The surface this antibody Fv covers is made of two helical patches, an adjoining loop and a strand near the C-terminus of its target, a DUF2835 domain-containing protein from Gammaproteobacteria. All structures and outcomes here are computational predictions, and none has been tested at the bench.

Target: MTQRTSRFSVSLSYDEAKVFYTGSKNRVQVTALDGRSINLPWSALQPFFSTSGVQGRFVITYDGEGKLLSLVRDD

Starting Fv: VH: QVQLQQWGAGLLKPSETLSLTCAVYGGSLSDHYWSWIRQPPGKGLEWIGEIFDGEMTNYNPSLKSRVTMSVDTSKNQFSLKVSSVTAADTAVYFCARRRGGSGGFEVWGKGTTVTVSS VL: QSVLTQPPSASGTPGQRVSISCSGSSSNIAFNQVWWYQQLPGTAPKLLIFMFDKKPSGVPDRFSGSKSGTSASLAISGLRSEDEADYYCAAWDIDLGGWVFGTGTKVTVL

Backbone model:
């Protein structure tokens, strides 16, 4: 089975994203543009954290079993 | 342009605490990751960790139990402490600035040589 | 601890092309982007390549980057004596939750 791609938007405020540094959470639930629910490790989004939180549109790639293969910003 | 100047004690005995400071000139601490990277003699680079917004730290898991990073915003400085040092902590220590998102370590200090006696 | 694997050395004569490989994994190079740093003798590293193939202002055109799967490559075309340095790749590793560097490659100009 070939890999699949999906797009999703993230809008986490600074305070919402900050909880991942206190150890309260380590997974992020997002909804793809096609309606699918996606659960990501925080480490996948962590490089994009700024004073605006995490804001943006992303492209993910996953295999036929749902394993996350890559995540990149879709500017 | 942003420049980093770093200093700290260069010769330590085992079990002491390594303490280094990096001052930021020509820019502010905001909206950047302030990082420490070390290089043992004749070896490669090892990321120690980084601090964002004065309080949000992320440490290399191999060092996390011994590492503390902090920021002094009044002096525009950030600091590294490594407790319980051994000879394995002998290295040149660099401070660096990383932009969030797609940026790498764009600005580096000149390095501080730290030697831990065996 | 994750590390990216590079050949320890590479060499060429002036004008030749030299390529440096960087081998990683699904949690770093394949998942994300790749950075390259040049370290001239006795100096701090300098950012050479970001986002696998992009160059900061001032980096010569003879430096280029690429990646495929879990591997990345830095190429130096038209090798010059000033390119003699250590070169390191780097990537964010999502399993580590942090940055990993390559083992480093010493480039020698013969």
């Amino acid at each position: 089975m070939t890999q699949r791609t999906s797009r999703f938007s993230v809008s986490l405020s600074y305070d919402e994203a900050k909880v991942f540094y206190t150890g309260s959470k380590n997974r992020v639930q997002v909804t793809a543009l096609d309606g699918r629910s996606i659960n990501l490790p925080w480490s996948a989004l962590q490089p994009f954290f700024s004073t605006s939180g995490v804001q943006g549109r992303f492209v993910i790639t996953y295999d036929g079993e749902g394993k996350l293969l890559s995540l990149v910003r879709d500017d | 342009q942003v420049q980093l100047q770093q200093w700290g004690a260069g010769l330590l005995k085992p079990s002491e605490t390594l303490s280094l400071t990096c001052a930021v000139y020509g820019g502010s601490l905001s909206d950047h990751y302030w990082s420490w990277i070390r290089q043992p003699p004749g070896k490669g680079l090892e990321w120690i960790g980084e601090i964002f917004d004065g309080e949000m730290t992320n440490y290399n898991p191999s060092l996390k139990s011994r590492v503390t990073m902090s920021v002094d915003t009044s002096k525009n400085q950030f600091s590294l402490k490594v407790s319980s040092v051994t000879a394995a902590d002998t290295a040149v220590y660099f401070c660096a600035r990383r932009r969030g998102g797609s940026g790498g370590f764009e600005v580096w200090g000149k390095g501080t040589t730290v030697t831990v006696s065996s | 601890q994750s590390v990216l694997t590079q050949p320890p050395s590479a060499s060429g004569t002036p004008g030749q092309r030299v390529s440096i490989s960087c081998s990683g994994s699904s949690s770093n190079i394949a998942f994300n982007q790749v950075w390259w740093y040049q370290q001239l003798p006795g100096t701090a590293p300098k950012l050479l390549i970001f986002m696998f193939d992009k160059k900061p202002s001032g980096v010569p055109d003879r430096f280029s980057g690429s990646k495929s799967g879990t591997s990345a490559s830095l190429a130096i075309s038209g090798l010059r004596s000033e390119d003699e340095a250590d070169y390191y790749c780097a990537a964010w590793d999502i399993d580590l939750g942090g940055w990993v560097f390559g083992t480093g490659t010493k480039v020698t100009v013969l």

Numbering is sequential along each chain. Antibody residues carry VH or VL, and unprefixed residues are the target's. At the start, VH covers Y14, K18, Y21 and the F49 to T51 loop, while VL covers the helix around S43 to P47 and the stretch from L68 to L71. Each variant is made from the template, meaning the best design so far.

VH M56Q with VL I94Q is a far poorer predicted binder than the start. The methionine lies against Y14, K18, Y21 and F49, and the isoleucine against S43 and A44. The variant cannot be placed reliably on the target. Glutamine may be too polar for these spots, but the two mutations cannot be judged separately.

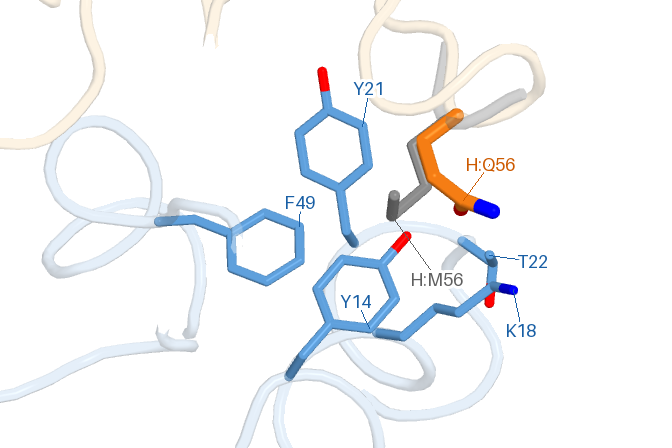
VH M56Q near Y14, K18, Y21 and F49, with the old side chain gray, the new one orange and target residues blue. Each close-up shows one of several predicted models, with close polar atoms joined by dashes; the text counts only contacts that most of the models share.

VH R98H with VL F31P comes out far behind in the prediction. VH R98 only grazes P47, whereas VL F31 spreads over A44 and L68 to L71. No dependable binding mode emerges. Proline removes both the aromatic ring and the backbone NH, making it the likelier culprit, though that is unproven.

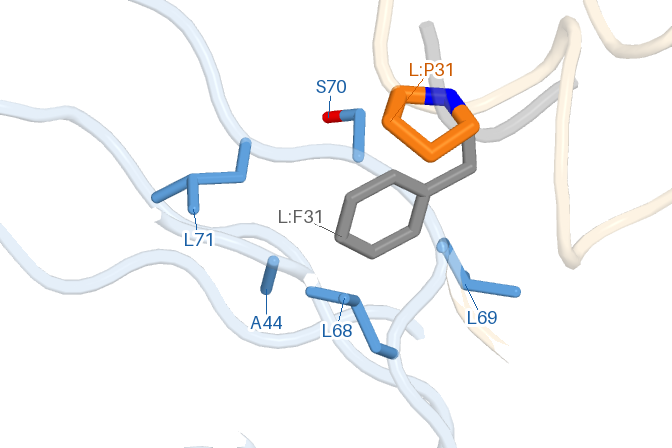
VL F31P beside A44 and L68 to L71.

Pairing VL F31Q with VL W92Q gives a much poorer predicted binder. In the template, VL W92 rests on Q46 and P47 and hydrogen-bonds to the S43 backbone. With both aromatic rings exchanged for flexible amides, the docking becomes uncertain, plausibly because too much nonpolar surface is gone.

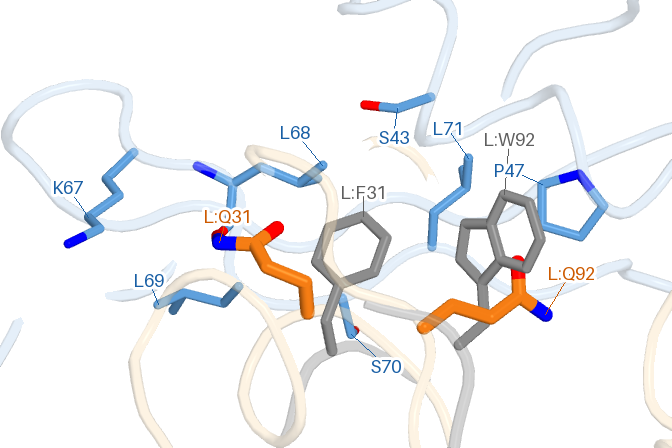
VL F31Q and VL W92Q with S43, P47 and K67 to L71.

VL I94L alone falls behind in the prediction. Leucine keeps the backbone hydrogen bond to S43 and the contacts with S43 and A44, and even reaches P41. The contacts don't explain the loss; perhaps the beta-branched isoleucine holds CDR-L3 in a more suitable shape.

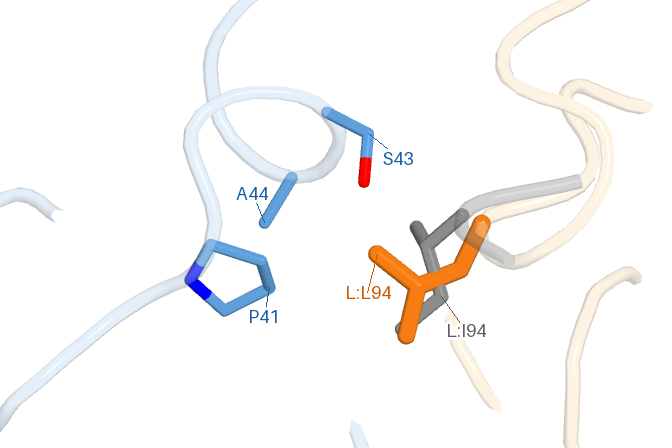
VL I94L next to P41, S43 and A44.

With VH M56L and VH N58F, the Fv is a far poorer predicted binder. Leucine touches the same residues as methionine, and phenylalanine lies against Y21 and Q46 where asparagine only brushes Q46. Nothing in these contacts accounts for the drop, so added contact is no guarantee of a better fit.

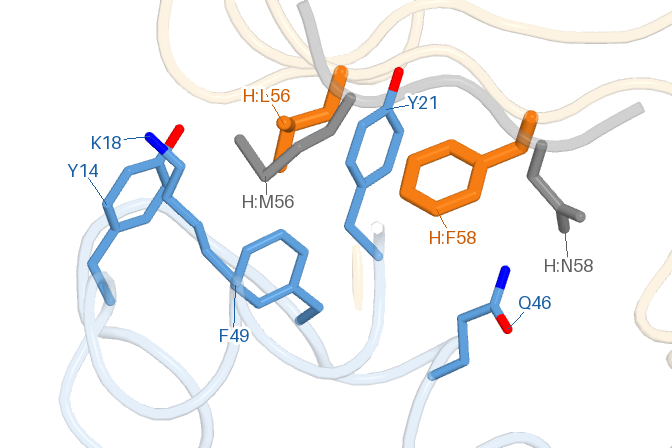
VH M56L and VH N58F among Y14, K18, Y21, Q46 and F49.

VH F52L with VH M56L comes out ahead in the prediction and becomes the template. VH L52 stays against F49 and S50 but lets go of T51, while VH L56 preserves the contacts with Y14, K18, Y21 and F49, a largely aromatic patch suited to a hydrophobic side chain. Since this variant and the previous one share VH M56L, their difference points to the partner mutations, and suggests that VH N58F is unfavorable.

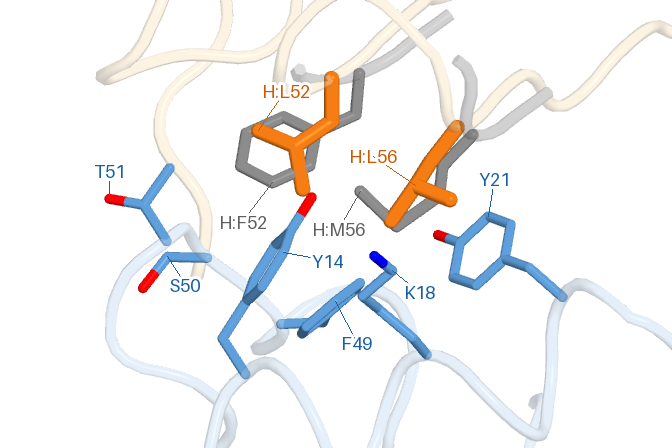
VH F52L and VH M56L with Y14, K18, Y21 and F49 to T51.

The prediction puts VH R98Q with VL Q33W far behind the new template. The original residues skim P47 and V72 respectively, and neither replacement holds a lasting contact. The Fv shifts, losing the VH Y33 packing against F49, the VH G101 backbone bond to P47 and the VL F31 contact with L69. Changes at the rim can evidently disturb the center.

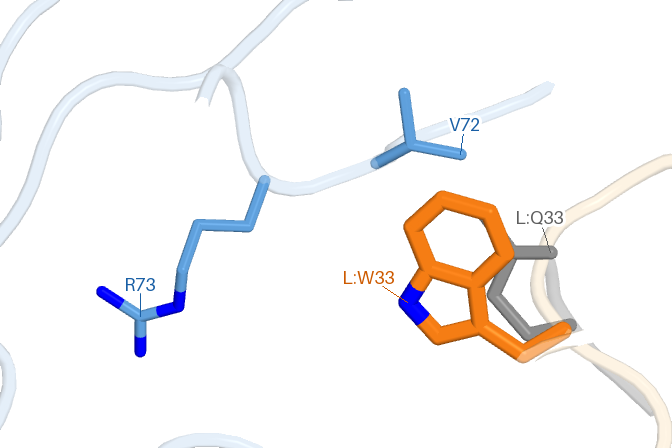
VL Q33W near V72 and R73.

VL F31W is a poorer predicted binder. Tryptophan retains the template's backbone hydrogen bond with L71 and still meets A44, L68 and L71, but no longer L69 or S70. The larger ring seems to sit less well along the strand.

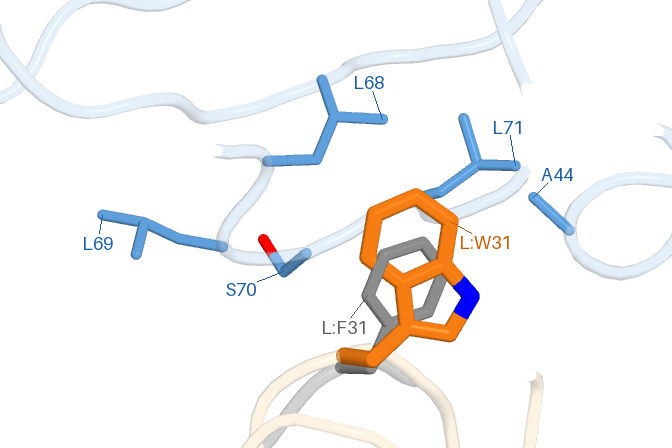
VL F31W against A44 and L68 to L71.

VH S102E yields a better predicted binder and is carried forward. Serine has no stable partner, whereas glutamate forms a salt bridge with R73, lies against F48 and makes a backbone hydrogen bond with P47. VH L52 also regains T51. The likely benefit is a side chain long enough to cover F48 and bring a negative charge to the arginine.

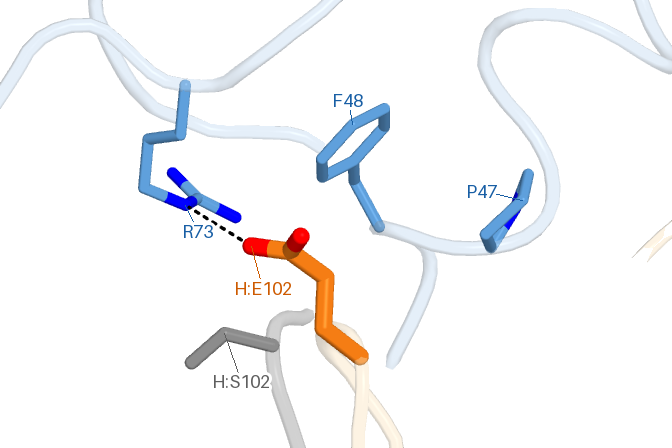
VH S102E with P47, F48 and R73.

VH D53W plus VL G97Q ends up behind in the prediction. Tryptophan touches T51 just as aspartate does. Glutamine contacts S43, which glycine hardly reaches, and hydrogen-bonds to Q46. Elsewhere VH E102 gains packing against R73 and VH L52 loses T51. These mixed changes offer no clear explanation.

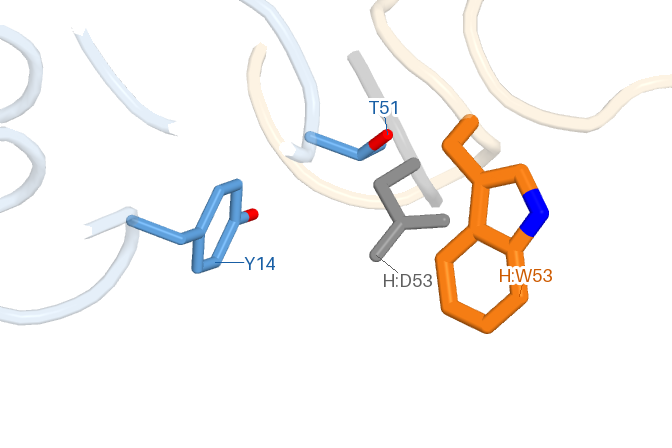
VH D53W near Y14 and T51.

Combining VH Y33P and VH G101V makes a much poorer predicted binder. Tyrosine lies against F49 and hydrogen-bonds to its backbone, while proline scarcely reaches it. Valine touches R73 but lacks glycine's backbone bond to P47. VH R98 picks up a bond to P47, yet VH D31 loses its bond to T51, VH L52 its contact there, and VH E55 its bond to Y14. Either mutation could be distorting its loop.

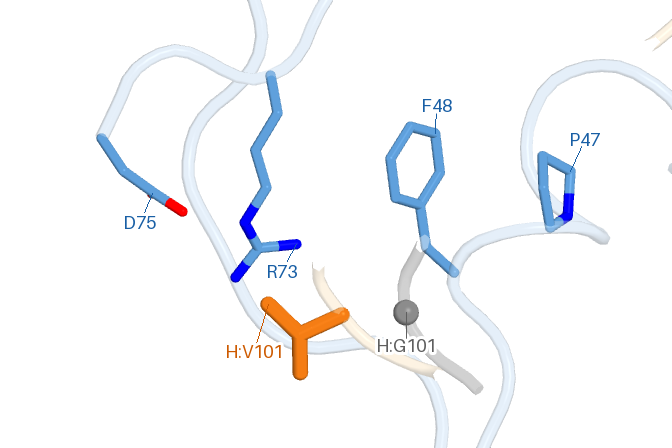
VH G101V with P47, F48, R73 and D75.

VH D31Y with VL W92R lands far behind in the prediction. The mutations replace an aspartate that hydrogen-bonds to T51 and the indole covering Q46 and P47, and no trustworthy complex results. Arginine is probably a poor substitute for an aromatic face over proline, although its share of the loss is unknown.

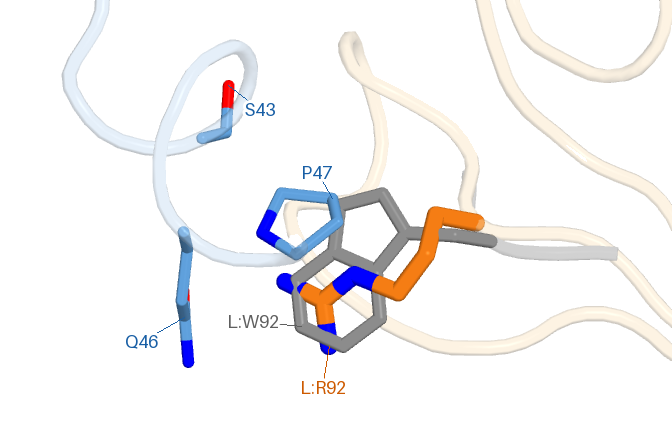
VL W92R beside S43, Q46 and P47.

VH D31N with VL W92I is also a far poorer predicted binder. Asparagine keeps the hydrogen bond to T51 and adds packing there. Isoleucine holds only P47, giving up Q46 and the bond to S43, and the VH G101 bond to P47 disappears too. This suggests that the missing tryptophan, with its broad ring and NH donor, is the main cost.

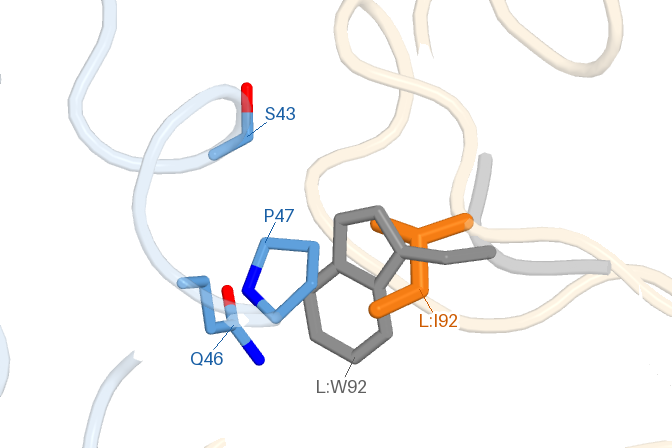
VL W92I beside S43, Q46 and P47.

On its own, VL F31G comes out far behind in the prediction. The backbone bond with L71 survives, but all the packing against A44 and L68 to L71 goes. The cause could be the absent ring or the extra flexibility of glycine, and this variant cannot tell them apart.

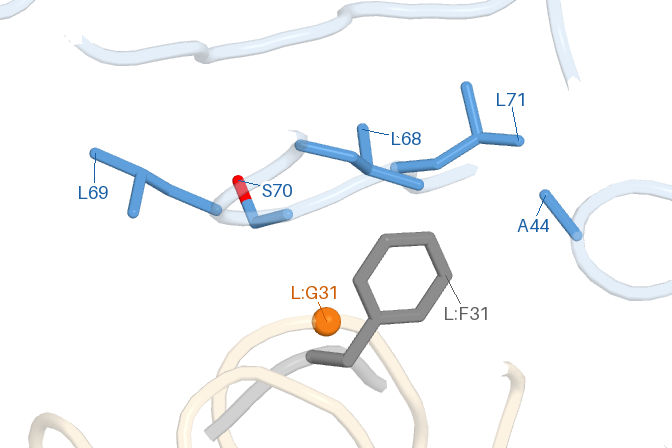
VL F31G with A44 and L68 to L71.

VH D53N with VL M51R is a better predicted binder, and both mutations join the template. Where aspartate touches T51, asparagine lies against Y14 and hydrogen-bonds to it. VL position 51 has no persistent target contact before or after. The neutral amide is the more visible explanation, but an indirect effect of the arginine cannot be excluded.

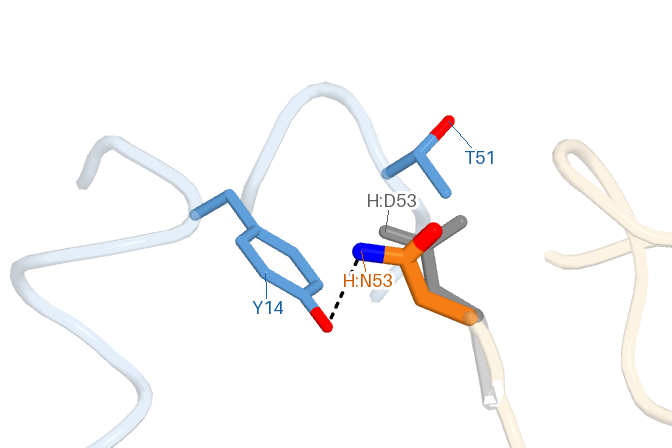
VH D53N near Y14 and T51.

VH R98K draws about level in the prediction, so the template stands. Arginine has only a glancing contact with P47 and lysine has no consistent one. There seems to be little to lose here when the positive charge is conserved.

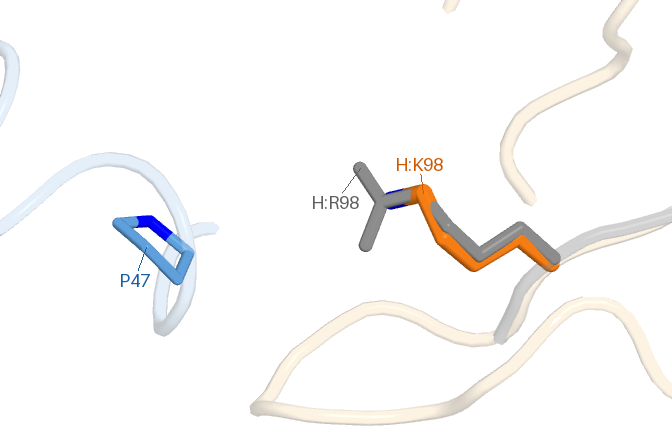
VH R98K near P47.

VL F31A with VL N32F leaves predicted binding about the same and is not adopted. Alanine keeps only the backbone bond with L71. The new phenylalanine settles against A44 and P47, where asparagine merely brushes P47 and L71, and VL I94 gains P41. One ring might be compensating for the other, but the pair cannot establish that.

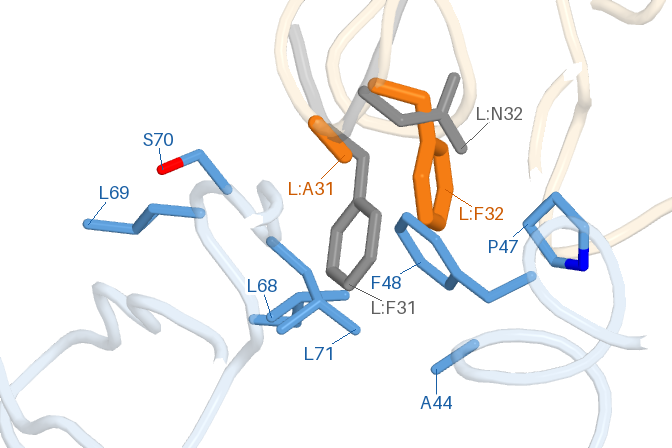
VL F31A and VL N32F with A44, P47, F48 and L68 to L71.

VL F31A by itself is likewise about even in the prediction, and the template is unchanged. The ring's packing is lost and the L71 backbone bond remains, so no compensating ring is needed. The glycine result may therefore reflect a loosened loop or the missing beta carbon, with the caveat that it comes from an earlier template.

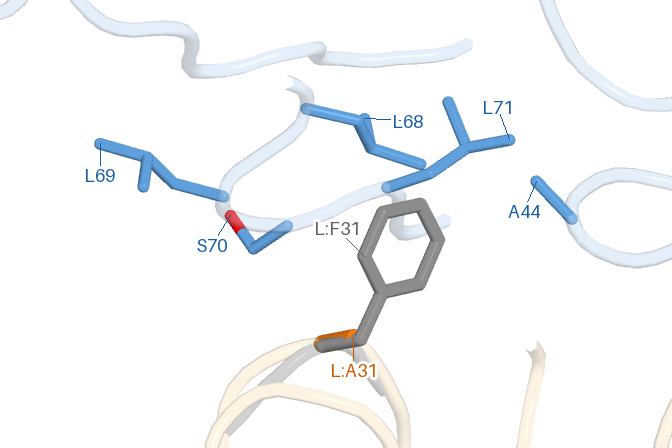
VL F31A with A44 and L68 to L71.

The best design overall carries VH F52L, VH D53N, VH M56L, VH S102E and VL M51R. It is a far better predicted binder than the start, with a confidently modelled interface.

Final Fv: VH: QVQLQQWGAGLLKPSETLSLTCAVYGGSLSDHYWSWIRQPPGKGLEWIGEILNGELTNYNPSLKSRVTMSVDTSKNQFSLKVSSVTAADTAVYFCARRRGGEGGFEVWGKGTTVTVSS VL: QSVLTQPPSASGTPGQRVSISCSGSSSNIAFNQVWWYQQLPGTAPKLLIFRFDKKPSGVPDRFSGSKSGTSASLAISGLRSEDEADYYCAAWDIDLGGWVFGTGTKVTVL

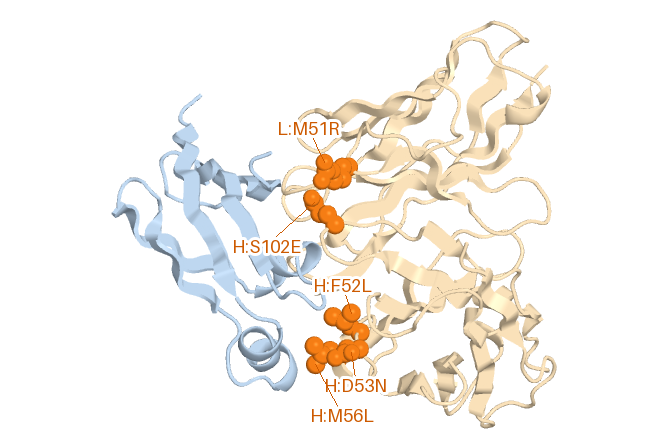
The whole final complex, with the target pale blue, the Fv pale orange and side chains that differ from the start as orange spheres.

For this target, the predictions favor a CDR-H2 that combines medium-sized hydrophobic residues with polar partners. VH L52 and VH L56 sit against Y14 and F49, VH N53 and VH E55 hydrogen-bond to Y14, and VH E55 also pairs with K18. In the center they favor engaging the target's backbone: VH Y33 and VH G101 bond to F49 in the final model, and VH E102 to P47. That glutamate is the only gain isolated by a single mutation. It keeps its F48 contact, though the R73 salt bridge is not seen in the final complex.

On the VL side, the predictions favor tryptophan at 92 over Q46 and P47, isoleucine over leucine at 94, and phenylalanine or alanine at 31 with its backbone bonded to L71. They argue against glycine or tryptophan at VL 31. Less certainly, since the evidence comes from paired mutations, they also disfavor prolines in the contacting loops, polar replacements for the hydrophobic contacts, and bulky aromatics at VH 53, VH 58 or VL 33.